# Fitting an antibody to the PH domain of Rho GTPase-activating protein 27

A phenylalanine on a beta strand marks this site on the PH domain of human Rho GTPase-activating protein 27, with valines, prolines and charged residues around it. The binder is an antibody Fv. All structures and outcomes here come from computational prediction, so real binding may differ.

Target: TLDKAGVLHRTKTADKGKRLRKKHWSASWTVLEGGVLTFFKDSKTSAAGGLRQPSKFSTPEYTVELRGATLSWAPKDKSSRKNVLELRSRDGSEYLIQHDSEAIISTWHKAIAQGIQ

Starting antibody: VH: EVQLVQSGAEVKKPGSSVKVSCKASGGFFFVQRISWVRQAPGQGLEWMGGIIVIEDTANYAQKFQGRVTITADESTSTAYMELSSLRSEDTAVYYCARSLVGLDRFDIWGQGTLVTVSS VL: NFMLTQPHSVSESPGKTVTISCTRSSGIDSDIKFYWYQQRPGSAPTTVIYRDDVWPSGVPDRFSGSIDSSSNSASLTISGLKTEDEADYYCQSSDSSGKYIVFGGGTKLTVL

In silico complex, binder last:
């Protein structure tokens, strides 16, 4: 399993199959471990305690089990942002995940895809 | 892969305290919840409490409230459970077990620590 | 605050199917989750089912779990029973916050 941690932009677009009306993009620590992707709450504290340890700045907001999930690149009509991934969990919750760096989001695409399998 | 390695067996007298350690290796310690589960001889599993490392917040089963303290040290990736005012019925194997934060299932267990309380 | 009740023991012959029940004293929401753990003598528990019907890799396909919301219960089903399945089995659930954990009393499975 490919463990990964870093800051990503993300928004939740559906909750257990129910479409959410508003999109609220946040930049936050995101951790992939053991086939589970954890999105932490947005924090105004810069440098969030280094790359791998945001312990003093954040609490978990969403936890997504990757088994049974689907991952694809979002089409432009789903978001005006570039480099957007669409993640649909097994329970029907949906997330958009984004980073300004194409290289960085591509590494996350690979890591998440491996966690799904 | 995460492994949990616990401190060794202890023999204690009634009225004393015991502190058991649980060292995590691998993974990201801050995204873990470390719980303590005990099993008296011939008995079932009993959840004592747990700590969410990133929040530094412990929750305790009502039966143990006031006697148990669970802590975590991020710098050493180690969780601790301290049980005070020991009685003979506290003789048990004490396990640490982890779940990822946001989940309530245990996917990694320590090897167990036998604590014997006798005079 | 709630309790999980399991039968003390169950037994069945090799090759047959056994079902171990776990009844929760309160809560009927389909979002309530149950997990099952297998424990062999002298060993730490291992996770068998970590959701109603999702399990870690390495668990044989013959293990399955289900939830019946109408009876506040979960079941662990082991088909094609093997002698190596002889162990104690514990169900586990949590309160609505997910912060407080409860185990059932355990079920000893004997394979005759």
């Amino acid at each position: 399993t490919l463990d990964k941690a870093g800051v990503l932009h993300r928004t939740k677009t559906a909750d257990k199959g129910k479409r959410l009306r508003k999109k609220h993009w946040s930049a936050s620590w995101t951790v992939l471990e053991g086939g589970v992707l954890t999105f932490f709450k947005d924090s105004k504290t810069s440098a969030a305690g280094g790359l791998r340890q945001p312990s003093k700045f954040s609490t978990p907001e969403y936890t997504v089990e990757l088994r049974g999930a689907t991952l694809s690149w979002a089409p432009k009509d789903k978001s005006s942002r570039k480099n957007v991934l669409e993640l649909r969990s097994r329970d029907g919750s949906e997330y958009l995940i984004q980073h300004d760096s194409e290289a960085i989001i591509s590494t996350w695409h690979k890591a998440i895809a491996q966690g799904i399998q | 892969e995460v492994q949990l390695v616990q401190s060794g067996a202890e023999v204690k007298k009634p009225g004393s305290s015991v502190k058991v350690s649980c060292k995590a290796s691998g993974g990201f310690f801050f995204v873990q919840r470390i719980s303590w589960v005990r099993q008296a001889p011939g008995q079932g599993l009993e959840w004592m409490g747990g700590i969410i490392v990133i929040e530094d917040t412990a929750n305790y089963a009502q039966k143990f409230q006031g006697r148990v303290t669970i802590t975590a040290d991020e710098s050493t990736s180690t969780a601790y459970m301290e049980l005070s005012s020991l009685r003979s019925e506290d003789t048990a194997v004490y396990y640490c077990a982890r779940s990822l934060v946001g989940l309530d299932r245990f996917d990694i267990w320590g090897q167990g620590t036998l604590v014997t309380v006798s005079s | 605050n709630f309790m999980l009740t399991q039968p003390h023991s169950v037994s069945e012959s090799p090759g047959k199917t056994v079902t171990i029940s776990c009844t929760r004293s309160s809560g009927i929401d389909s979002d309530i989750k149950f997990y099952w753990y297998q424990q062999r003598p002298g060993s730490a528990p291992t996770t068998v089912i970590y959701r109603d019907d999702v399990w870690p890799s390495g668990v044989p396909d013959r293990f399955s779990g289900s939830i019946d919301s109408s009876s506040n219960s979960a079941s662990l089903t082991i088909s094609g029973l093997k002698t190596e399945d002889e162990a104690d089995y514990y169900c586990q659930s949590s309160d609505s916050s997910g912060k407080y954990i409860v185990f059932g009393g355990g079920t000893k499975l004997t394979v005759l």

Antibody residues carry HC (heavy chain) or LC (light chain), and unlabelled residues belong to the target. Numbering runs sequentially along each chain, following no antibody scheme.

At the start, HC F30, HC V31 and HC I54 gather around that phenylalanine, F40. HC CDR3 covers V36 and P60 and forms salt bridges with E33 and E65.

## HC CDR2 and LC CDR2

What does shortening a side chain with HC I54->V do?

Prediction: The rank hardly moves. Valine stays on F40, trades P54 for S58 and P60, and adds a backbone hydrogen bond with F57. Gains and losses may cancel, and the starting design remains the running best.

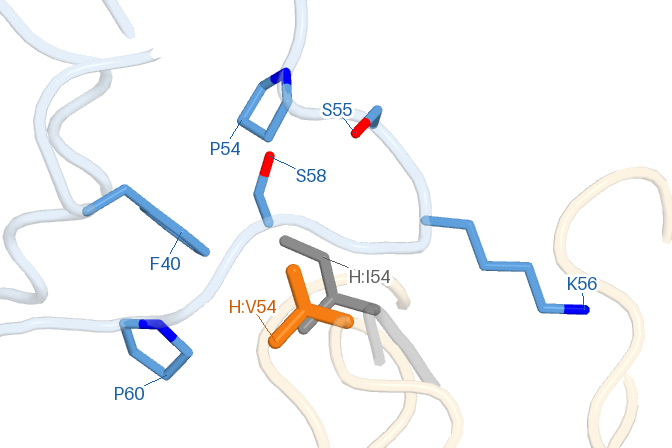
HC I54->V near F40, P54, S58 and P60, with the old side chain gray, the new one orange and target residues blue. Throughout, dashed lines are the polar contacts of just the one model drawn; some don't hold up in repeat predictions, and the text doesn't count them.

How does an acid fare in LC CDR2, with LC V54->E?

Prediction: This variant ranks far lower and is dropped. Valine only grazes R67, yet with glutamate the antibody has no reliable modelled placement. Such a light contact does not explain so large a loss.

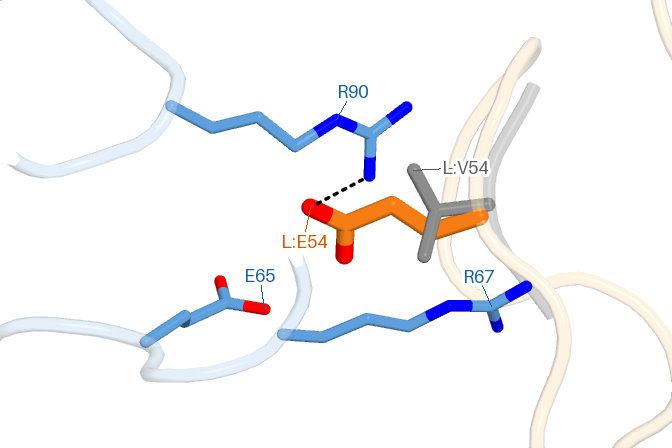
LC V54->E beside E65, R67 and R90.

What if the neighbouring side chain is removed, with LC D53->G?

Prediction: The variant is predicted to bind better and becomes the running best. Aspartate only brushes R90, and glycine makes no lasting contact. The benefit may come from glycine's greater backbone freedom.

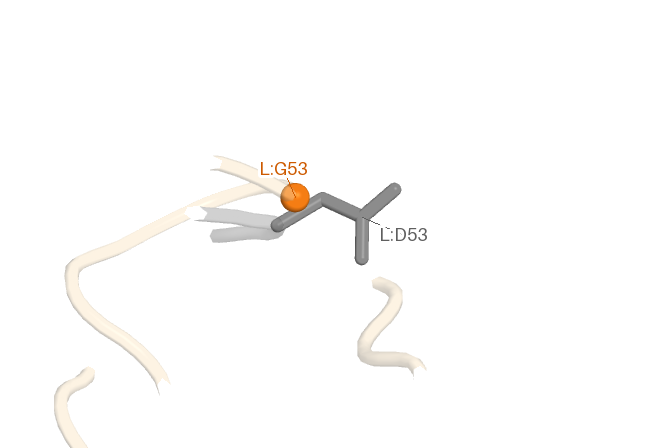
LC D53->G, with no target residue close enough to show.

Does HC I54->V behave differently on this background?

Prediction: It again ranks about level. Valine keeps F40 but leaves P54, and HC D56 loses a salt bridge with K56. Either branched side chain seems adequate against F40, and isoleucine stays.

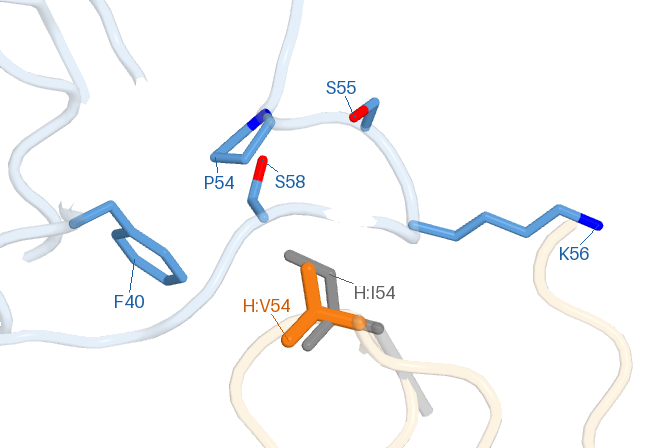
HC I54->V with F40, P54, S55, K56 and S58.

And how does LC V54->E fare with glycine next door?

Prediction: It is predicted to bind far worse and is discarded. Valine now rests against R67 and R90, while glutamate leaves no dependable pose. Nearby arginines are evidently no guarantee that an acid will suit.

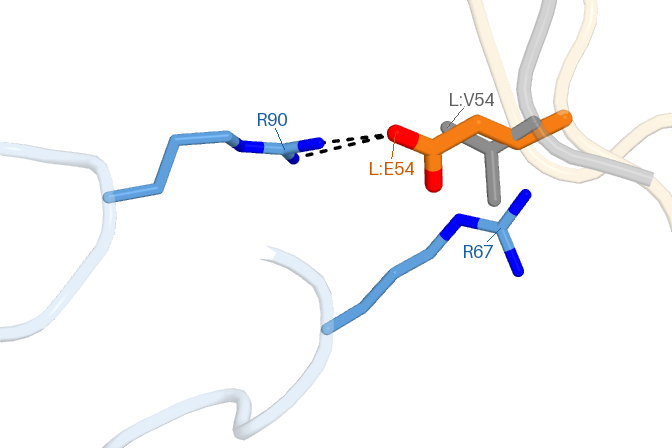
LC V54->E near R67 and R90, with the old binder laid onto the new pose.

## HC CDR3

What follows from the longer, polar side chain of HC V101->Q?

Prediction: The variant ranks far lower, so valine stays. Valine lies against P60, whereas the glutamine variant cannot be placed with confidence. Proline's nonpolar ring probably suits a compact hydrocarbon better than an amide that needs hydrogen bond partners.

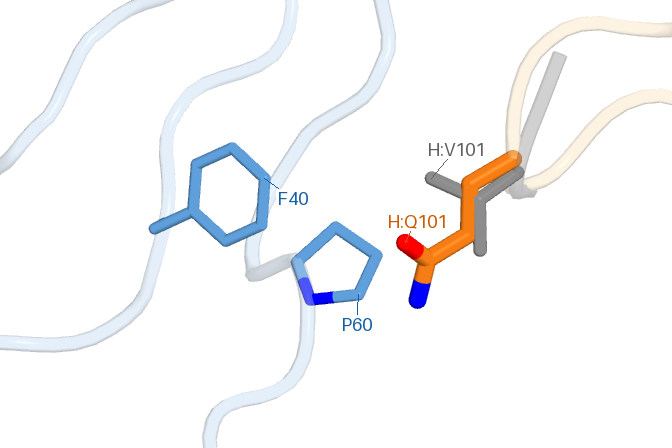
HC V101->Q beside F40 and P60.

What about trading a ring for a branched chain, with HC F106->L?

Prediction: Tighter binding is predicted, and this becomes the running best. Neither residue touches the target steadily, but HC Q32 gains a hydrogen bond to E33. The effect may be indirect, through packing within the antibody.

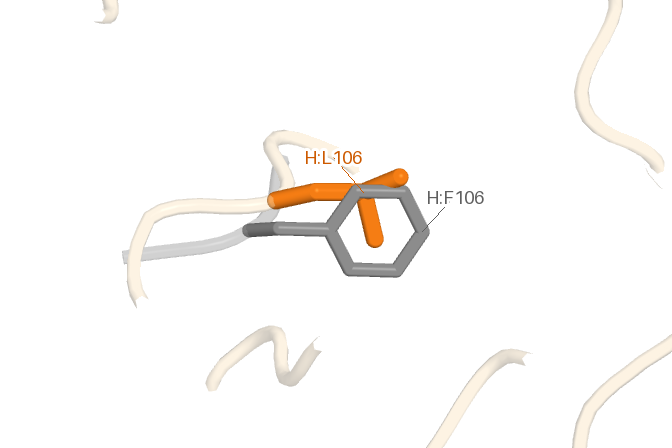
HC F106->L, with no target residue near enough to draw.

How does replacing a charge with a hydrocarbon, HC R105->I, turn out?

Prediction: It ranks far lower, and arginine is kept. Arginine forms a salt bridge with E65, and with isoleucine no convincing complex emerges. That charge pair likely helps anchor the loop.

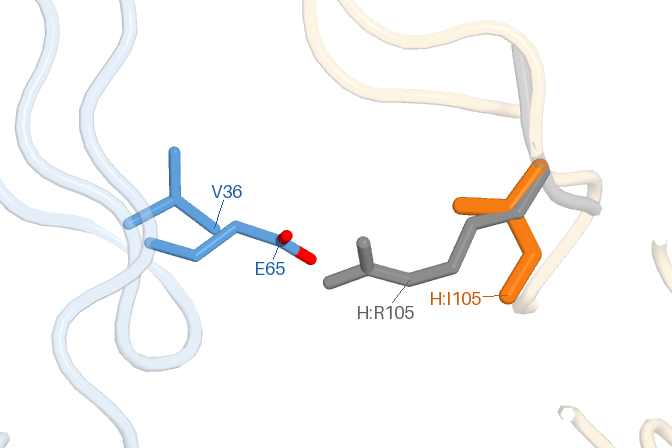
HC R105->I near V36 and E65.

## The target stretch from F57 to E65

What happens when an acid becomes an amide, with HC E55->Q?

Prediction: This variant ranks higher and takes over as the running best. Glutamate only skims T59 and P60. Glutamine settles against F57 and hydrogen bonds to T59 and the S58 backbone, plausibly because an amide can donate hydrogen bonds where a carboxylate cannot. HC I54 also gains a backbone hydrogen bond with F57, while HC F30 and HC E74 pick up Q53.

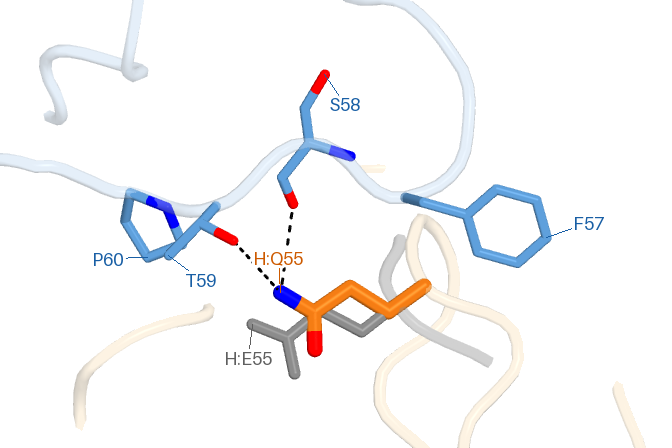
HC E55->Q alongside F57, S58, T59 and P60.

Where does a polar ring, from HC L103->H, leave the design?

Prediction: It is predicted to bind far more weakly, so leucine remains. Histidine keeps leucine's contacts with V36 and T63 and adds a hydrogen bond to E65. However, HC I54 and HC Q55 both lose their hold on F57, suggesting that the local gain disturbs the wider fit.

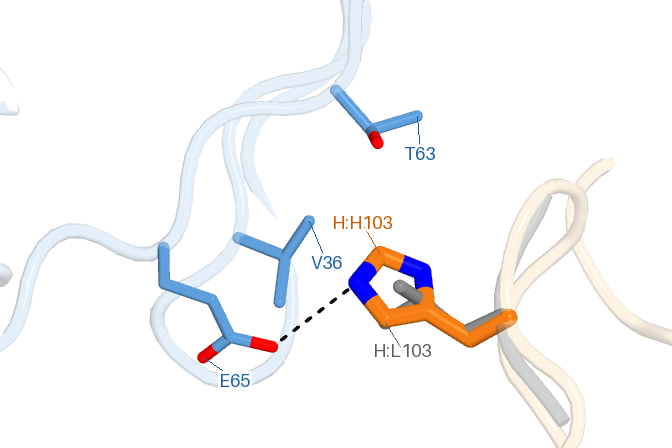
HC L103->H among V36, T63 and E65.

## The CDR2 loops of both chains

What comes of exchanging tryptophan for an amide, with LC W55->Q?

Prediction: The variant ranks slightly higher and is carried forward. Tryptophan scarcely reaches R67, whereas glutamine makes a backbone hydrogen bond to it. HC V2 gains another to E33. A small backbone adjustment may account for the edge.

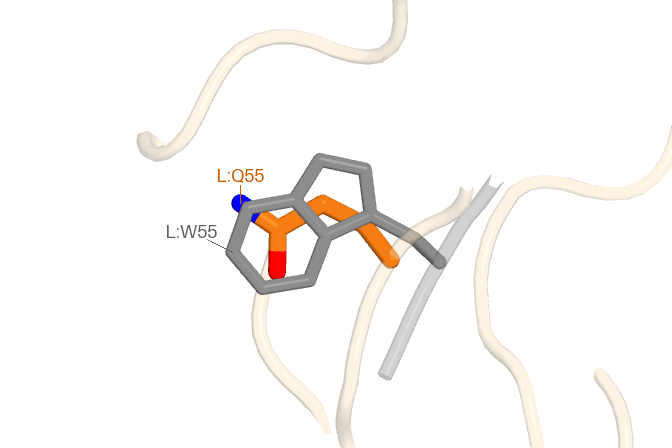
LC W55->Q, with no target residue within drawing distance.

What does HC Q55->E do in this setting?

Prediction: Far weaker binding is predicted, and glutamine stays. The F57 packing and the hydrogen bonds to S58 and T59 give way to glancing contact with T59 and P60. HC I54 loses its backbone bond with F57 too. This reversal supports the inference that the target loop prefers an amide.

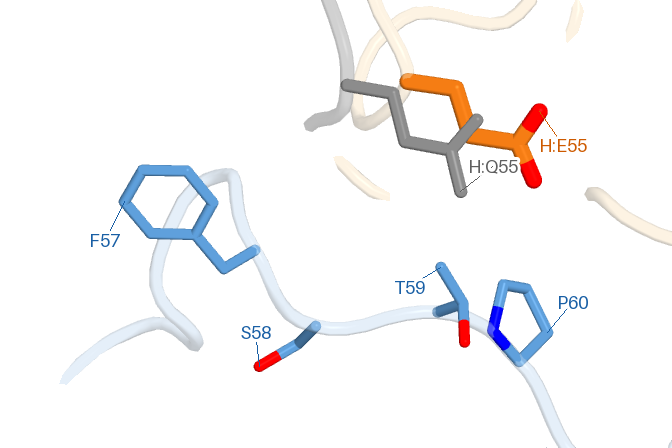
HC Q55->E facing F57, S58, T59 and P60.

How does the shorter acid, LC V54->D, compare with valine?

Prediction: It ranks lower and is set aside. Packing against R67 is replaced by a salt bridge with R90, while HC E1 and HC V2 lose backbone hydrogen bonds to D3 and E33. Both acids trail valine, suggesting that negative charge fits poorly here even with a partner.

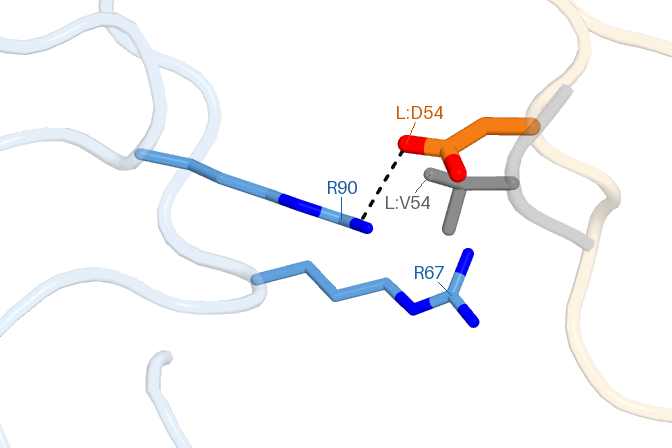
LC V54->D near R67 and R90.

What does a positive charge bring, with LC Q55->R?

Prediction: Predicted binding is essentially unchanged, and the running best keeps glutamine. Arginine preserves the backbone hydrogen bond to R67 despite bringing like charges together, and HC I54 slips off P54. The backbone may matter more here than the side chain.

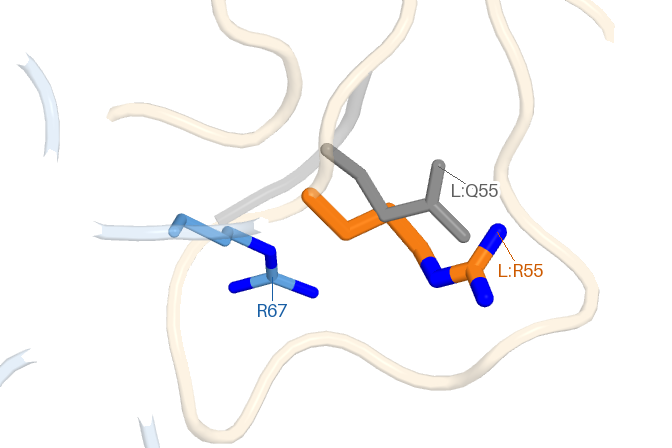
LC Q55->R next to R67.

## The whole interface

The overall best design combines LC D53->G, HC F106->L, HC E55->Q and LC W55->Q. It ranks far higher than the start, with a confidently predicted interface.

Final antibody: VH: EVQLVQSGAEVKKPGSSVKVSCKASGGFFFVQRISWVRQAPGQGLEWMGGIIVIQDTANYAQKFQGRVTITADESTSTAYMELSSLRSEDTAVYYCARSLVGLDRLDIWGQGTLVTVSS VL: NFMLTQPHSVSESPGKTVTISCTRSSGIDSDIKFYWYQQRPGSAPTTVIYRDGVQPSGVPDRFSGSIDSSSNSASLTISGLKTEDEADYYCQSSDSSGKYIVFGGGTKLTVL

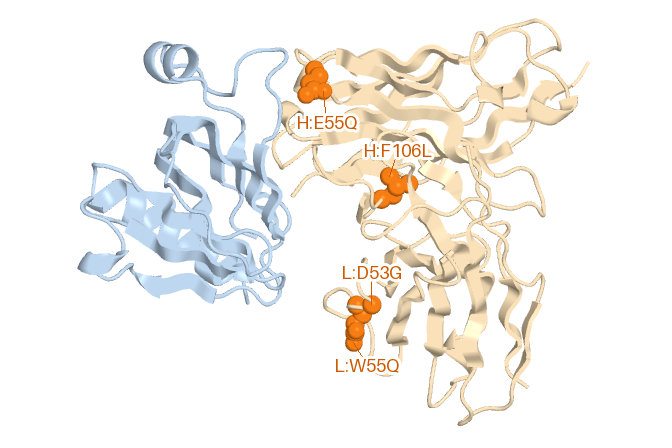
The final complex, with the target pale blue, the antibody pale orange and side chains that differ from the start as orange spheres.

The predictions favor a nonpolar centre with well-matched polar contacts around it. HC F30, HC V31, HC I54 and HC V101 cover F40, while HC L100 and HC L103 cover V36. HC F28 lies across D3, K4 and A5, HC R98 pairs with E33, and LC D31 pairs with K16, although no swap tests those three.

Among the tested positions, the predictions favor isoleucine or valine at HC 54, valine at HC 101, leucine at HC 103, arginine at HC 105 for E65, and glutamine at HC 55 for the F57 loop. They also favor glycine at LC 53 and leucine at HC 106, which make no steady target contact. Near R67, they prefer valine at LC 54 and accept glutamine or arginine at LC 55.

They count against acids at LC 54 or HC 55, the polar replacements tried at HC 101 and HC 103, and giving up the charge at HC 105. A new hydrogen bond or salt bridge is best judged alongside what the rest of the modelled interface loses.